Client: My target is arsenate reductase from Streptococcus, possibly just one domain of it: MMYVFLGKNVAQNRELAQMLTQFQLEFELLTYDDIDETILNFCMAHTNDCFDLLTDRLQDYRSRSDISYSELCQLILSDVEKHIKFPLVIKDDVVYAGLTNAEARSLLLPKKVRFMLSRQYLSKSYHVMMARKKVS

The starting design is an antibody Fv, numbered sequentially along each chain: VH: EVQLVQSGAEVKKPGSSVKVSCKASGGTSRNNVTSWVRQAPGQGLEWMGAIFNGEGITNYAQKFQGRVTITADESTSTAYMELSSLRSEDTAVYYCARKEYTLTYLAYWGQGTLVTVSS VL: NFMLTQPHSVSESPGKTVTISCTRSSGSIGSKYVQWYQQRPGSAPTTVIYEDSKRPSGVPDRFSGSIDSSSNSASLTISGLKTEDEADYYCQSNGGSNLILVFGGGTKLTVL

In silico complex, binder last:
């Protein structure tokens, strides 16, 4: 299951949705309006550098020592559309922010990942879905 | 609360097209999802397709692919369904069903539009 | 894709309890929320249950929804059955995306 949070770029949004539909992928279309504190916390926890999720508007905060995690989250949530890179995609506990259409074709279409099948990968993916959708 | 009002009943000849409208009032959400569902006499509900209204993103049931076009006009809060190359088996009541938010599962239904296809 | 199978008809006496099943053919019933719609003759469907078990405002609490993962099914239960409950009932889940709906075949409830 893939969660696709759309930004304001209508042309890019349509191309992305057309691609996902054309290849009959399982996904749910959402928008920046659907990002709350629970989803943001999930994205932050699944990203090595949380500033990779953020637009240039907030990059100066990378060097601040006087802002807490909670304060940064509230700042992000004050204007999600401008503060987060879109499209934001959650696929199998992996968070993708600001994908181009070329990157989306390379990273989101079904690929065989032989190495991942040989390792224990404890899934934390359902914590976000419990806030928005039933856990199976 | 959202109210959906559809256009009136239509009688069509085989081979023609029909365009049914569904106007929403009382809605406060953008980025709604509107589905079109038909019901032939004595039959169940059959999903035809949907539109993610704010984005104009559509998806059609395979059975109707190539014959159905779903559009929306945000300025009038109206969705449209056009079905072409009509046949007698397309005689049905056509419903719109709308969710006000992308994550809600509560749908509101229009009153239905009877489309009769006869010679 | 998957199918949702409902019994064609059920019947029960006023004041009794009826349960209408909705069985999913492939994949887990619990992976997608289930909605239930009531359709009286000559009328549009109306939502009586959404998100498996939630009731819209105005729907009496004698309507309830549940999920049974062991039988891979959803159920609509109507207690204290009234003659006005005589209608067709449809279950529905999303398909591969939130732009795809899958309906059950419908169940005619007769109140005798």
């Amino acid at each position: 299951m893939m969660y696709v949070f759309l930004g304001k770029n209508v042309a890019q949004n349509r191309e992305l949705a057309q691609m996902l539909t054309q290849f009959q992928l399982e996904f749910e279309l959402l928008t920046y309006d659907d990002i709350d504190e629970t989803i943001l916390n999930f994205c932050m926890a699944h990203t090595n550098d949380c500033f990779d999720l953020l637009t240039d508007r907030l990059q100066d905060y990378r060097s601040r020592s006087d802002i807490s995690y909670s304060e940064l989250c509230q700042l992000i949530l004050s204007d999600v559309e401008k503060h987060i890179k879109f499209p934001l995609v959650i696929k199998d506990d992996v968070v993708y922010a600001g994908l181009t259409n070329a990157e989306a074709r390379s990273l989101l279409l079904p690929k065989k990942v032989r190495f991942m099948l040989s390792r224990q990968y404890l899934s934390k993916s359902y914590h976000v879905m419990m806030a928005r959708k039933k856990v199976s | 609360e959202v109210q959906l009002v559809q256009s009136g009943a239509e009688v069509k000849k085989p081979g023609s097209s029909v365009k049914v409208s569904c106007k929403a009032s009382g809605g406060t959400s953008r980025n709604n999802v509107t589905s079109w569902v038909r019901q032939a006499p004595g039959q169940g509900l059959e999903w035809m397709g949907a539109i993610f209204n704010g984005e104009g993103i559509t998806n059609y049931a395979q059975k109707f692919q190539g014959r159905v076009t779903i559009t929306a006009d945000e300025s009038t809060s109206t969705a449209y369904m056009e079905l072409s190359s009509l046949r007698s088996e397309d005689t049905a009541v056509y419903y719109c069903a709308r969710k006000e938010y992308t994550l809600t599962y509560l749908a509101y239904w229009g009153q239905g539009t009877l489309v009769t296809v006869s010679s | 894709n998957f199918m949702l199978t409902q019994p064609h008809s059920v019947s029960e006496s006023p004041g009794k309890t009826v349960t209408i099943s909705c069985t999913r053919s492939s994949g887990s019933i619990g992976s997608k929320y289930v909605q239930w719609y009531q359709q009286r003759p000559g009328s549009a469907p109306t939502t009586v249950i959404y998100e498996d078990s939630k009731r819209p405002s105005g729907v009496p609490d004698r309507f309830s929804g549940s999920i049974d993962s062991s039988s891979n099914s959803a159920s609509l239960t109507i207690s204290g059955l009234k003659t006005e409950d005589e209608a067709d009932y449809y279950c529905q889940s999303n398909g591969g995306s939130n732009l795809i709906l899958v309906f059950g075949g419908g169940t005619k409830l007769t109140v005798l």

How does it sit?

Consultant: Every structure and verdict here is computed, with no experiment behind it. Light CDR-L3 lies along target residues 27 to 29: light G96 makes a backbone-to-backbone hydrogen bond with target F27, light N98 bonds to the backbone of target L29, and light L99 rests against that leucine. In CDR-H2, heavy F52 and I57 also meet target L29, and heavy E55 hydrogen-bonds to target N13. Further out, heavy R30 forms a salt bridge with target D33, and CDR-H3 reaches target E28, L30 and D34.

Client: Does the first step, light L99→H, represent an improvement in binding?

Consultant: No, a predicted regression. Leucine lies against target L29, whereas the histidine variant cannot be placed reliably. A polar ring may be a poor partner for that hydrophobic side chain.

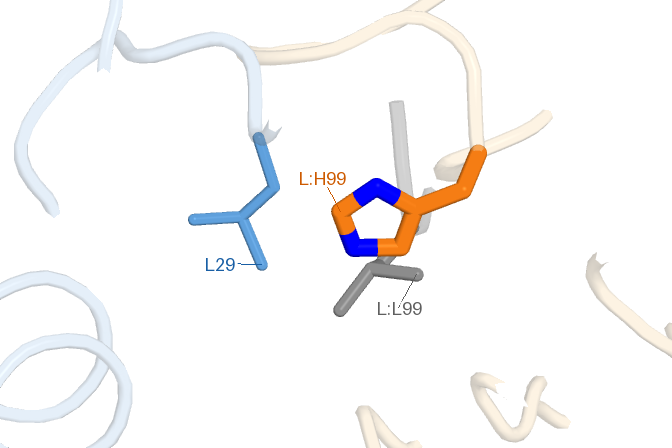
Light L99→H laid onto the earlier pose beside target L29, with the old side chain gray, the new one orange and the target blue. In every panel, a dashed line is a polar contact in that particular model; the discussion ignores those that don't recur across predictions.

Client: Can you tell me whether heavy A107→P improves or worsens binding?

Consultant: It is predicted to worsen it greatly. This CDR-H3 alanine has no lasting target contact, and proline leaves the pose uncertain. Contacts don't explain the loss; proline may distort the base of the loop.

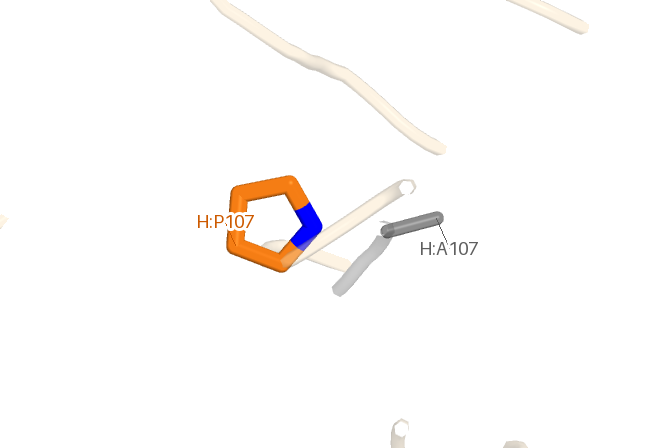
Heavy A107→P, with no target residue near enough to draw.

Client: Your verdict on heavy N59→Y: tighter, looser or the same?

Consultant: Much looser, as modelled. The CDR-H2 asparagine only grazes target T21, and no dependable pose emerges with tyrosine. Perhaps there is too little room for the ring.

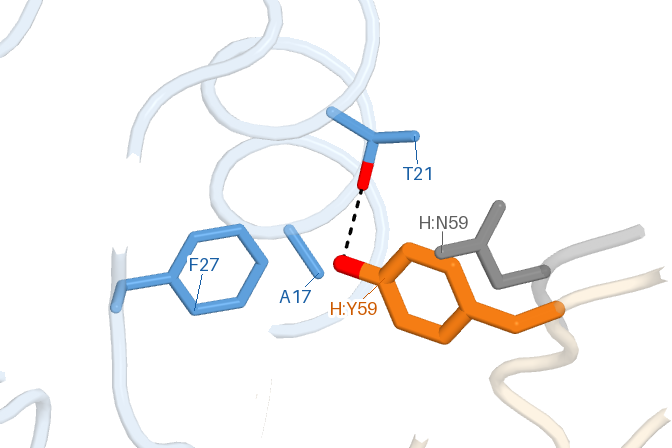
Heavy N59→Y near target A17, T21 and F27.

Client: Does light G96→P weaken or strengthen the association?

Consultant: It weakens it, by prediction. Proline keeps the backbone bond to target F27 and adds packing against target E26, so the contacts offer no explanation. Its ring may constrain CDR-L3 unfavorably.

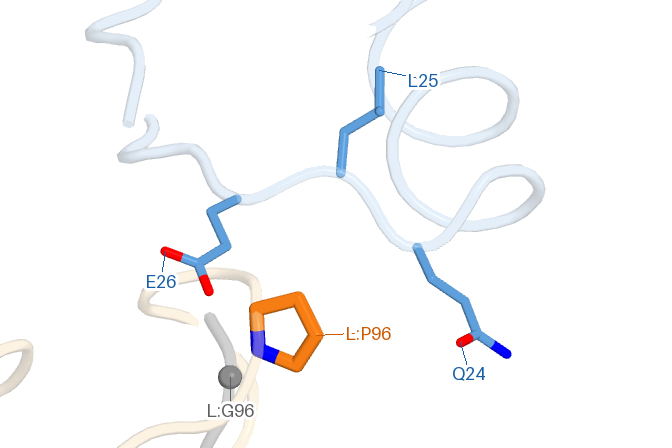
Light G96→P beside target Q24, L25 and E26.

Client: Is heavy E55→Q an improvement?

Consultant: Yes, a predicted improvement, and it becomes the parent for the next step. Glutamine keeps the hydrogen bonds to target N13 and R14 and adds packing against target L6. A neutral amide probably sits more comfortably than a charge beside that leucine.

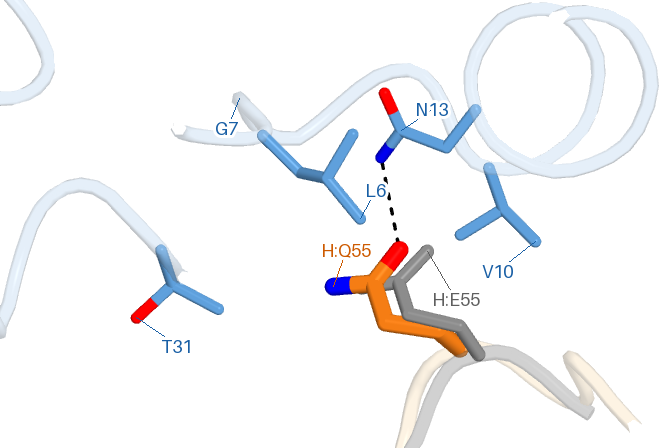
Heavy E55→Q among target L6, G7, V10, N13 and T31.

Client: Does heavy R30→K improve or worsen binding?

Consultant: Neither; the prediction looks neutral, and arginine stays. In this parent the CDR-H1 arginine merely brushes target Y32 and D33, so lysine, which holds no contact, seems to give up little.

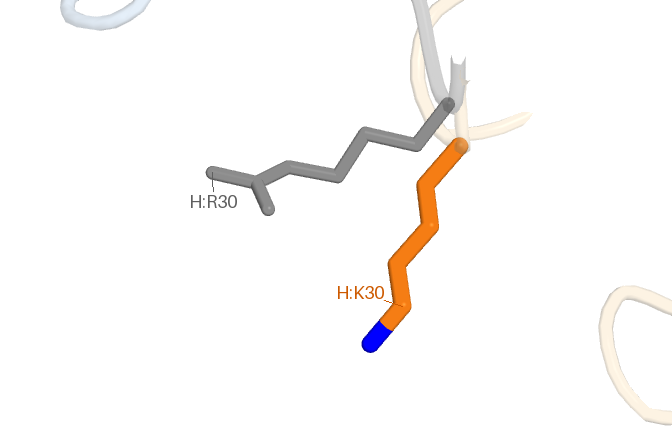
Heavy R30→K, with the old binder laid onto the new pose and no target residue in drawing range.

Client: Tighter, looser or the same with light G96→L?

Consultant: Tighter, as computed, and it is carried forward. The backbone bond to target F27 survives, while leucine adds packing against target Q24 and E26. It likely covers surface that glycine, lacking a side chain, leaves bare.

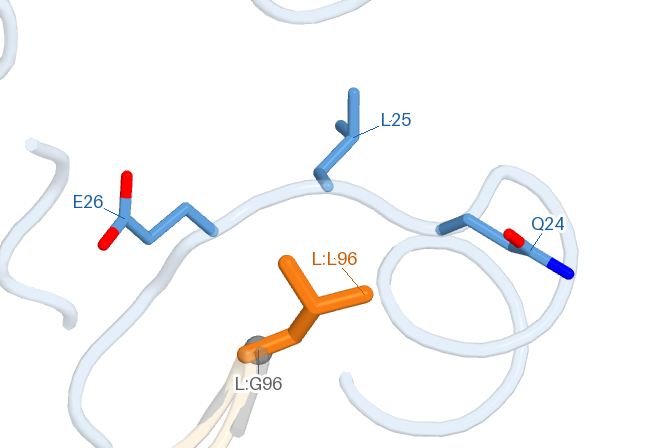
Light G96→L beside target Q24, L25 and E26.

Client: Does heavy T102→D weaken or strengthen the association?

Consultant: It is expected to do neither, so the parent stands. The CDR-H3 threonine has no stable hold on the target in this parent, and aspartate finds none either.

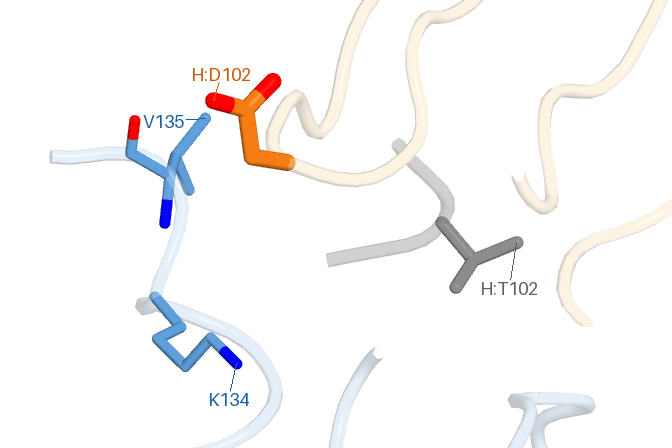
Heavy T102→D near target K134 and V135, with the old binder laid onto the new pose.

Client: Does light L99→I represent an improvement?

Consultant: No, a computed regression. Leucine's packing against target L29 dwindles to a glancing touch, and heavy F52 loses contact with target L30. Isoleucine branches closer to the backbone, which may fit this parent less well.

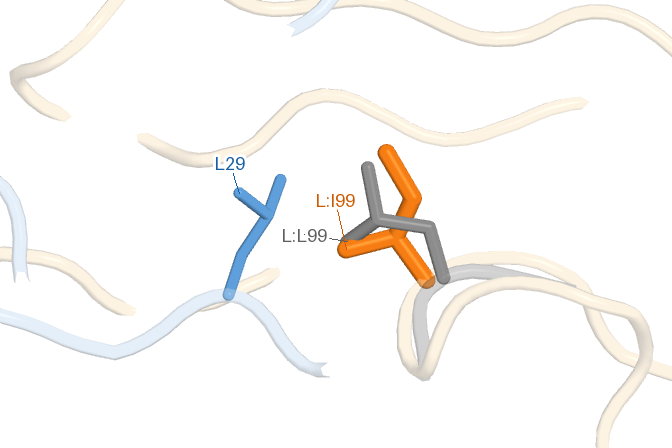
Light L99→I next to target L29.

Client: Can you tell me whether heavy Y105→V improves or worsens binding?

Consultant: Neither; it is modelled as neutral and is not kept. Neither side chain engages the target consistently from this CDR-H3 position. The pose moves, parting heavy F52 from target L30 and light K32 from target E26, at no evident cost.

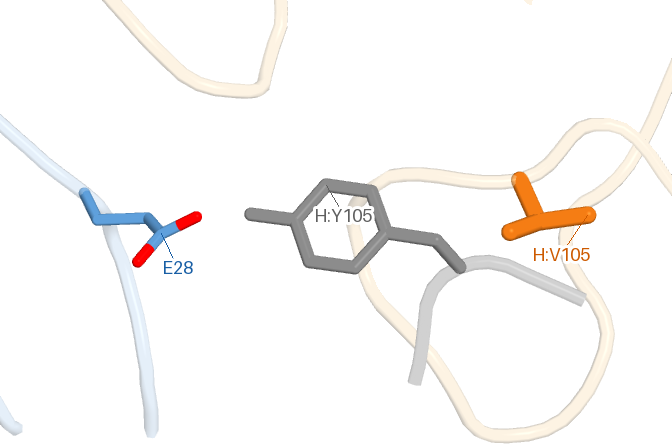
Heavy Y105→V near target E28.

Client: What is the verdict on light S97→N?

Consultant: Tighter, by prediction, giving a new parent. Both residues lie against target F27, and light L96 loses its contact with target E26, so the contacts leave this gain unexplained.

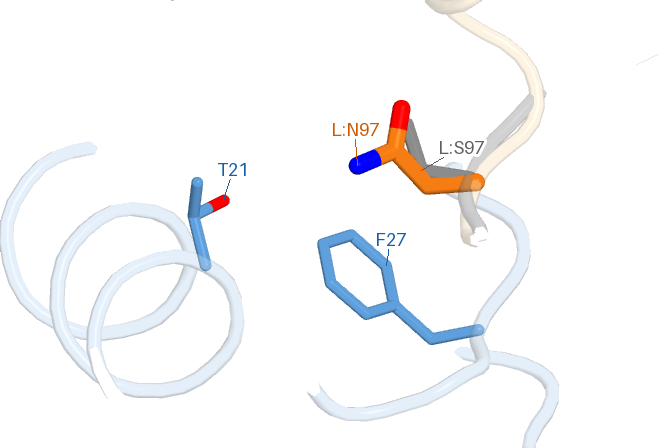
Light S97→N beside target T21 and F27.

Client: Does heavy F52→I weaken or strengthen the association?

Consultant: It weakens it sharply in the model. Phenylalanine spans target L29, L30 and T31; isoleucine reaches only L29. The binder shifts, heavy T102 and L103 leave target L30, and heavy Y105 loses a hydrogen bond it makes to target E28 in this parent. New contacts with target G7, T31 and D33 don't compensate. The broad ring probably helps seat the binder on this strand.

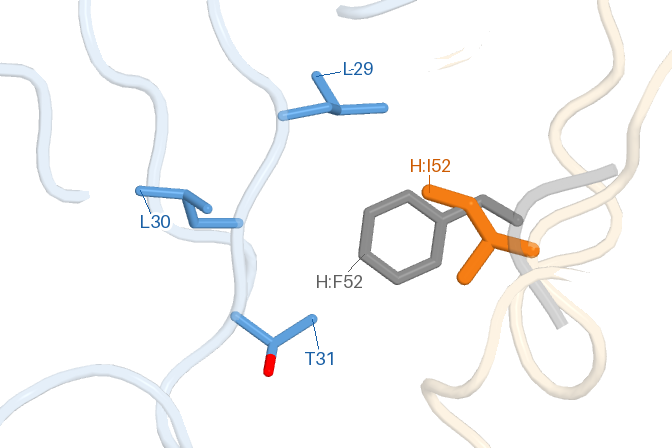
Heavy F52→I by target L29, L30 and T31.

Client: Is light N98→S an improvement?

Consultant: No, a large predicted regression. Serine keeps the packing on target E28 and the bond to the target L29 backbone, and even adds a backbone bond to target F27. Elsewhere, heavy F52 gains target L6, but CDR-H3 loses its contacts with target L30 and E28. That suggests asparagine matters to how the whole Fv sits.

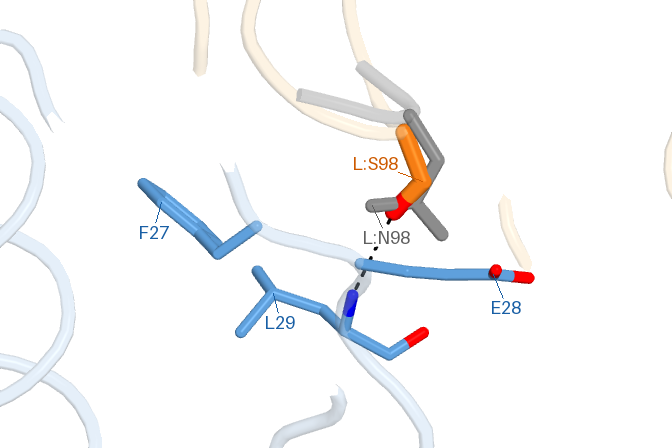
Light N98→S along target F27, E28 and L29.

Client: Does light K32→Y improve or worsen binding?

Consultant: It worsens predicted binding considerably. The CDR-L1 lysine touches target M1 and forms a salt bridge with target E26. Tyrosine still lies against that glutamate and hydrogen-bonds to it, but loses the methionine contact and the charge pairing. The charge is probably the greater loss.

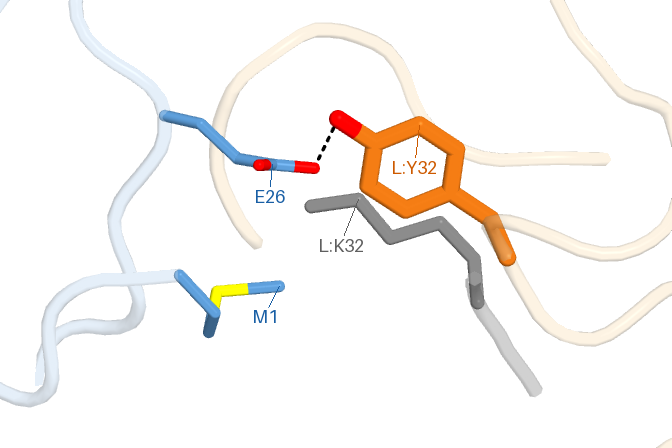
Light K32→Y near target M1 and E26.

Client: Give me a verdict on heavy Y101→L: tighter, looser or the same?

Consultant: Tighter, as modelled, and it joins the parent. The CDR-H3 tyrosine has no settled contact, whereas leucine meets target L29 and L30, plausibly a good hydrophobic match. Heavy R30 regains its salt bridge to target D33, and light L96 and N98 pick up packing on target E26 and L29, respectively. In exchange, heavy F52 and T102 leave target L30, and heavy N31 leaves target T31.

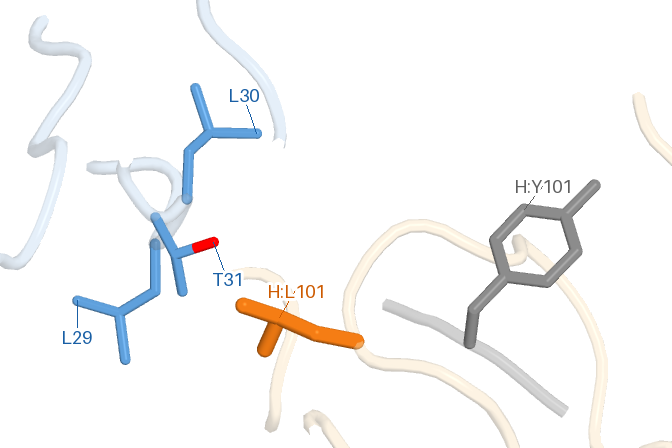
Heavy Y101→L by target L29, L30 and T31, with the old binder laid onto the new pose.

Client: On this parent, does light L99→I weaken or strengthen the association?

Consultant: Neither, by prediction, so leucine stays. This time isoleucine maintains the packing against target L29, while heavy R30 gains contact with target Y32 and heavy I57 loses target N13. The cost of this replacement apparently depends on its surroundings.

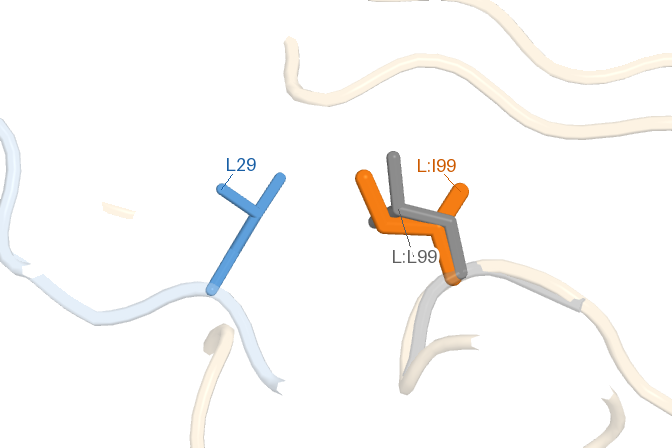
Light L99→I beside target L29.

Client: Which design is best overall?

Consultant: The one carrying heavy E55→Q + heavy Y101→L + light G96→L + light S97→N. It is predicted to bind far better than the start, with a confidently modelled interface.

Its sequence is: VH: EVQLVQSGAEVKKPGSSVKVSCKASGGTSRNNVTSWVRQAPGQGLEWMGAIFNGQGITNYAQKFQGRVTITADESTSTAYMELSSLRSEDTAVYYCARKELTLTYLAYWGQGTLVTVSS VL: NFMLTQPHSVSESPGKTVTISCTRSSGSIGSKYVQWYQQRPGSAPTTVIYEDSKRPSGVPDRFSGSIDSSSNSASLTISGLKTEDEADYYCQSNGLNNLILVFGGGTKLTVL

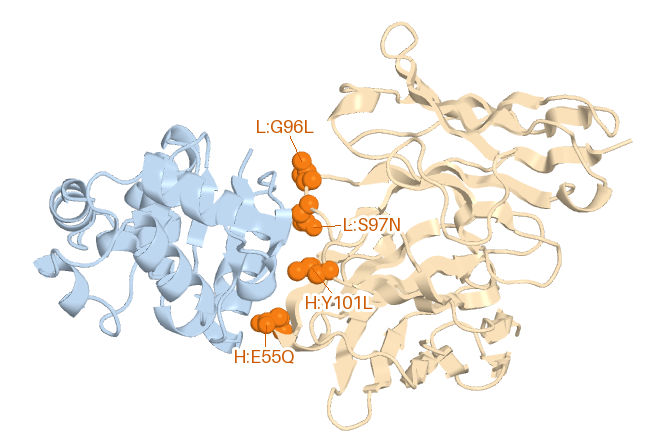
The whole final complex, with the target pale blue, the binder pale orange and the side chains that differ from the start as orange spheres.

Client: So what does this target want from a binder?

Consultant: The predictions favor hydrophobic cover around target L29, supplied by heavy I57, heavy L101 and light L99, with the ring of heavy F52 beside target T31. They favor a CDR-L3 that hydrogen-bonds to the backbone of target F27 and L29, with leucine at light 96 and asparagines at light 97 and 98. Around that core, they prefer a neutral amide at heavy 55 for target N13 and a positive charge at light 32 for target E26.

Heavy 30, 102 and 105 tolerate the replacements tried. The predictions argue against proline at light 96 or heavy 107, tyrosine at heavy 59 or light 32, histidine at light 99, and trimming heavy F52 to isoleucine or light N98 to serine. Isoleucine at light 99 is at best neutral.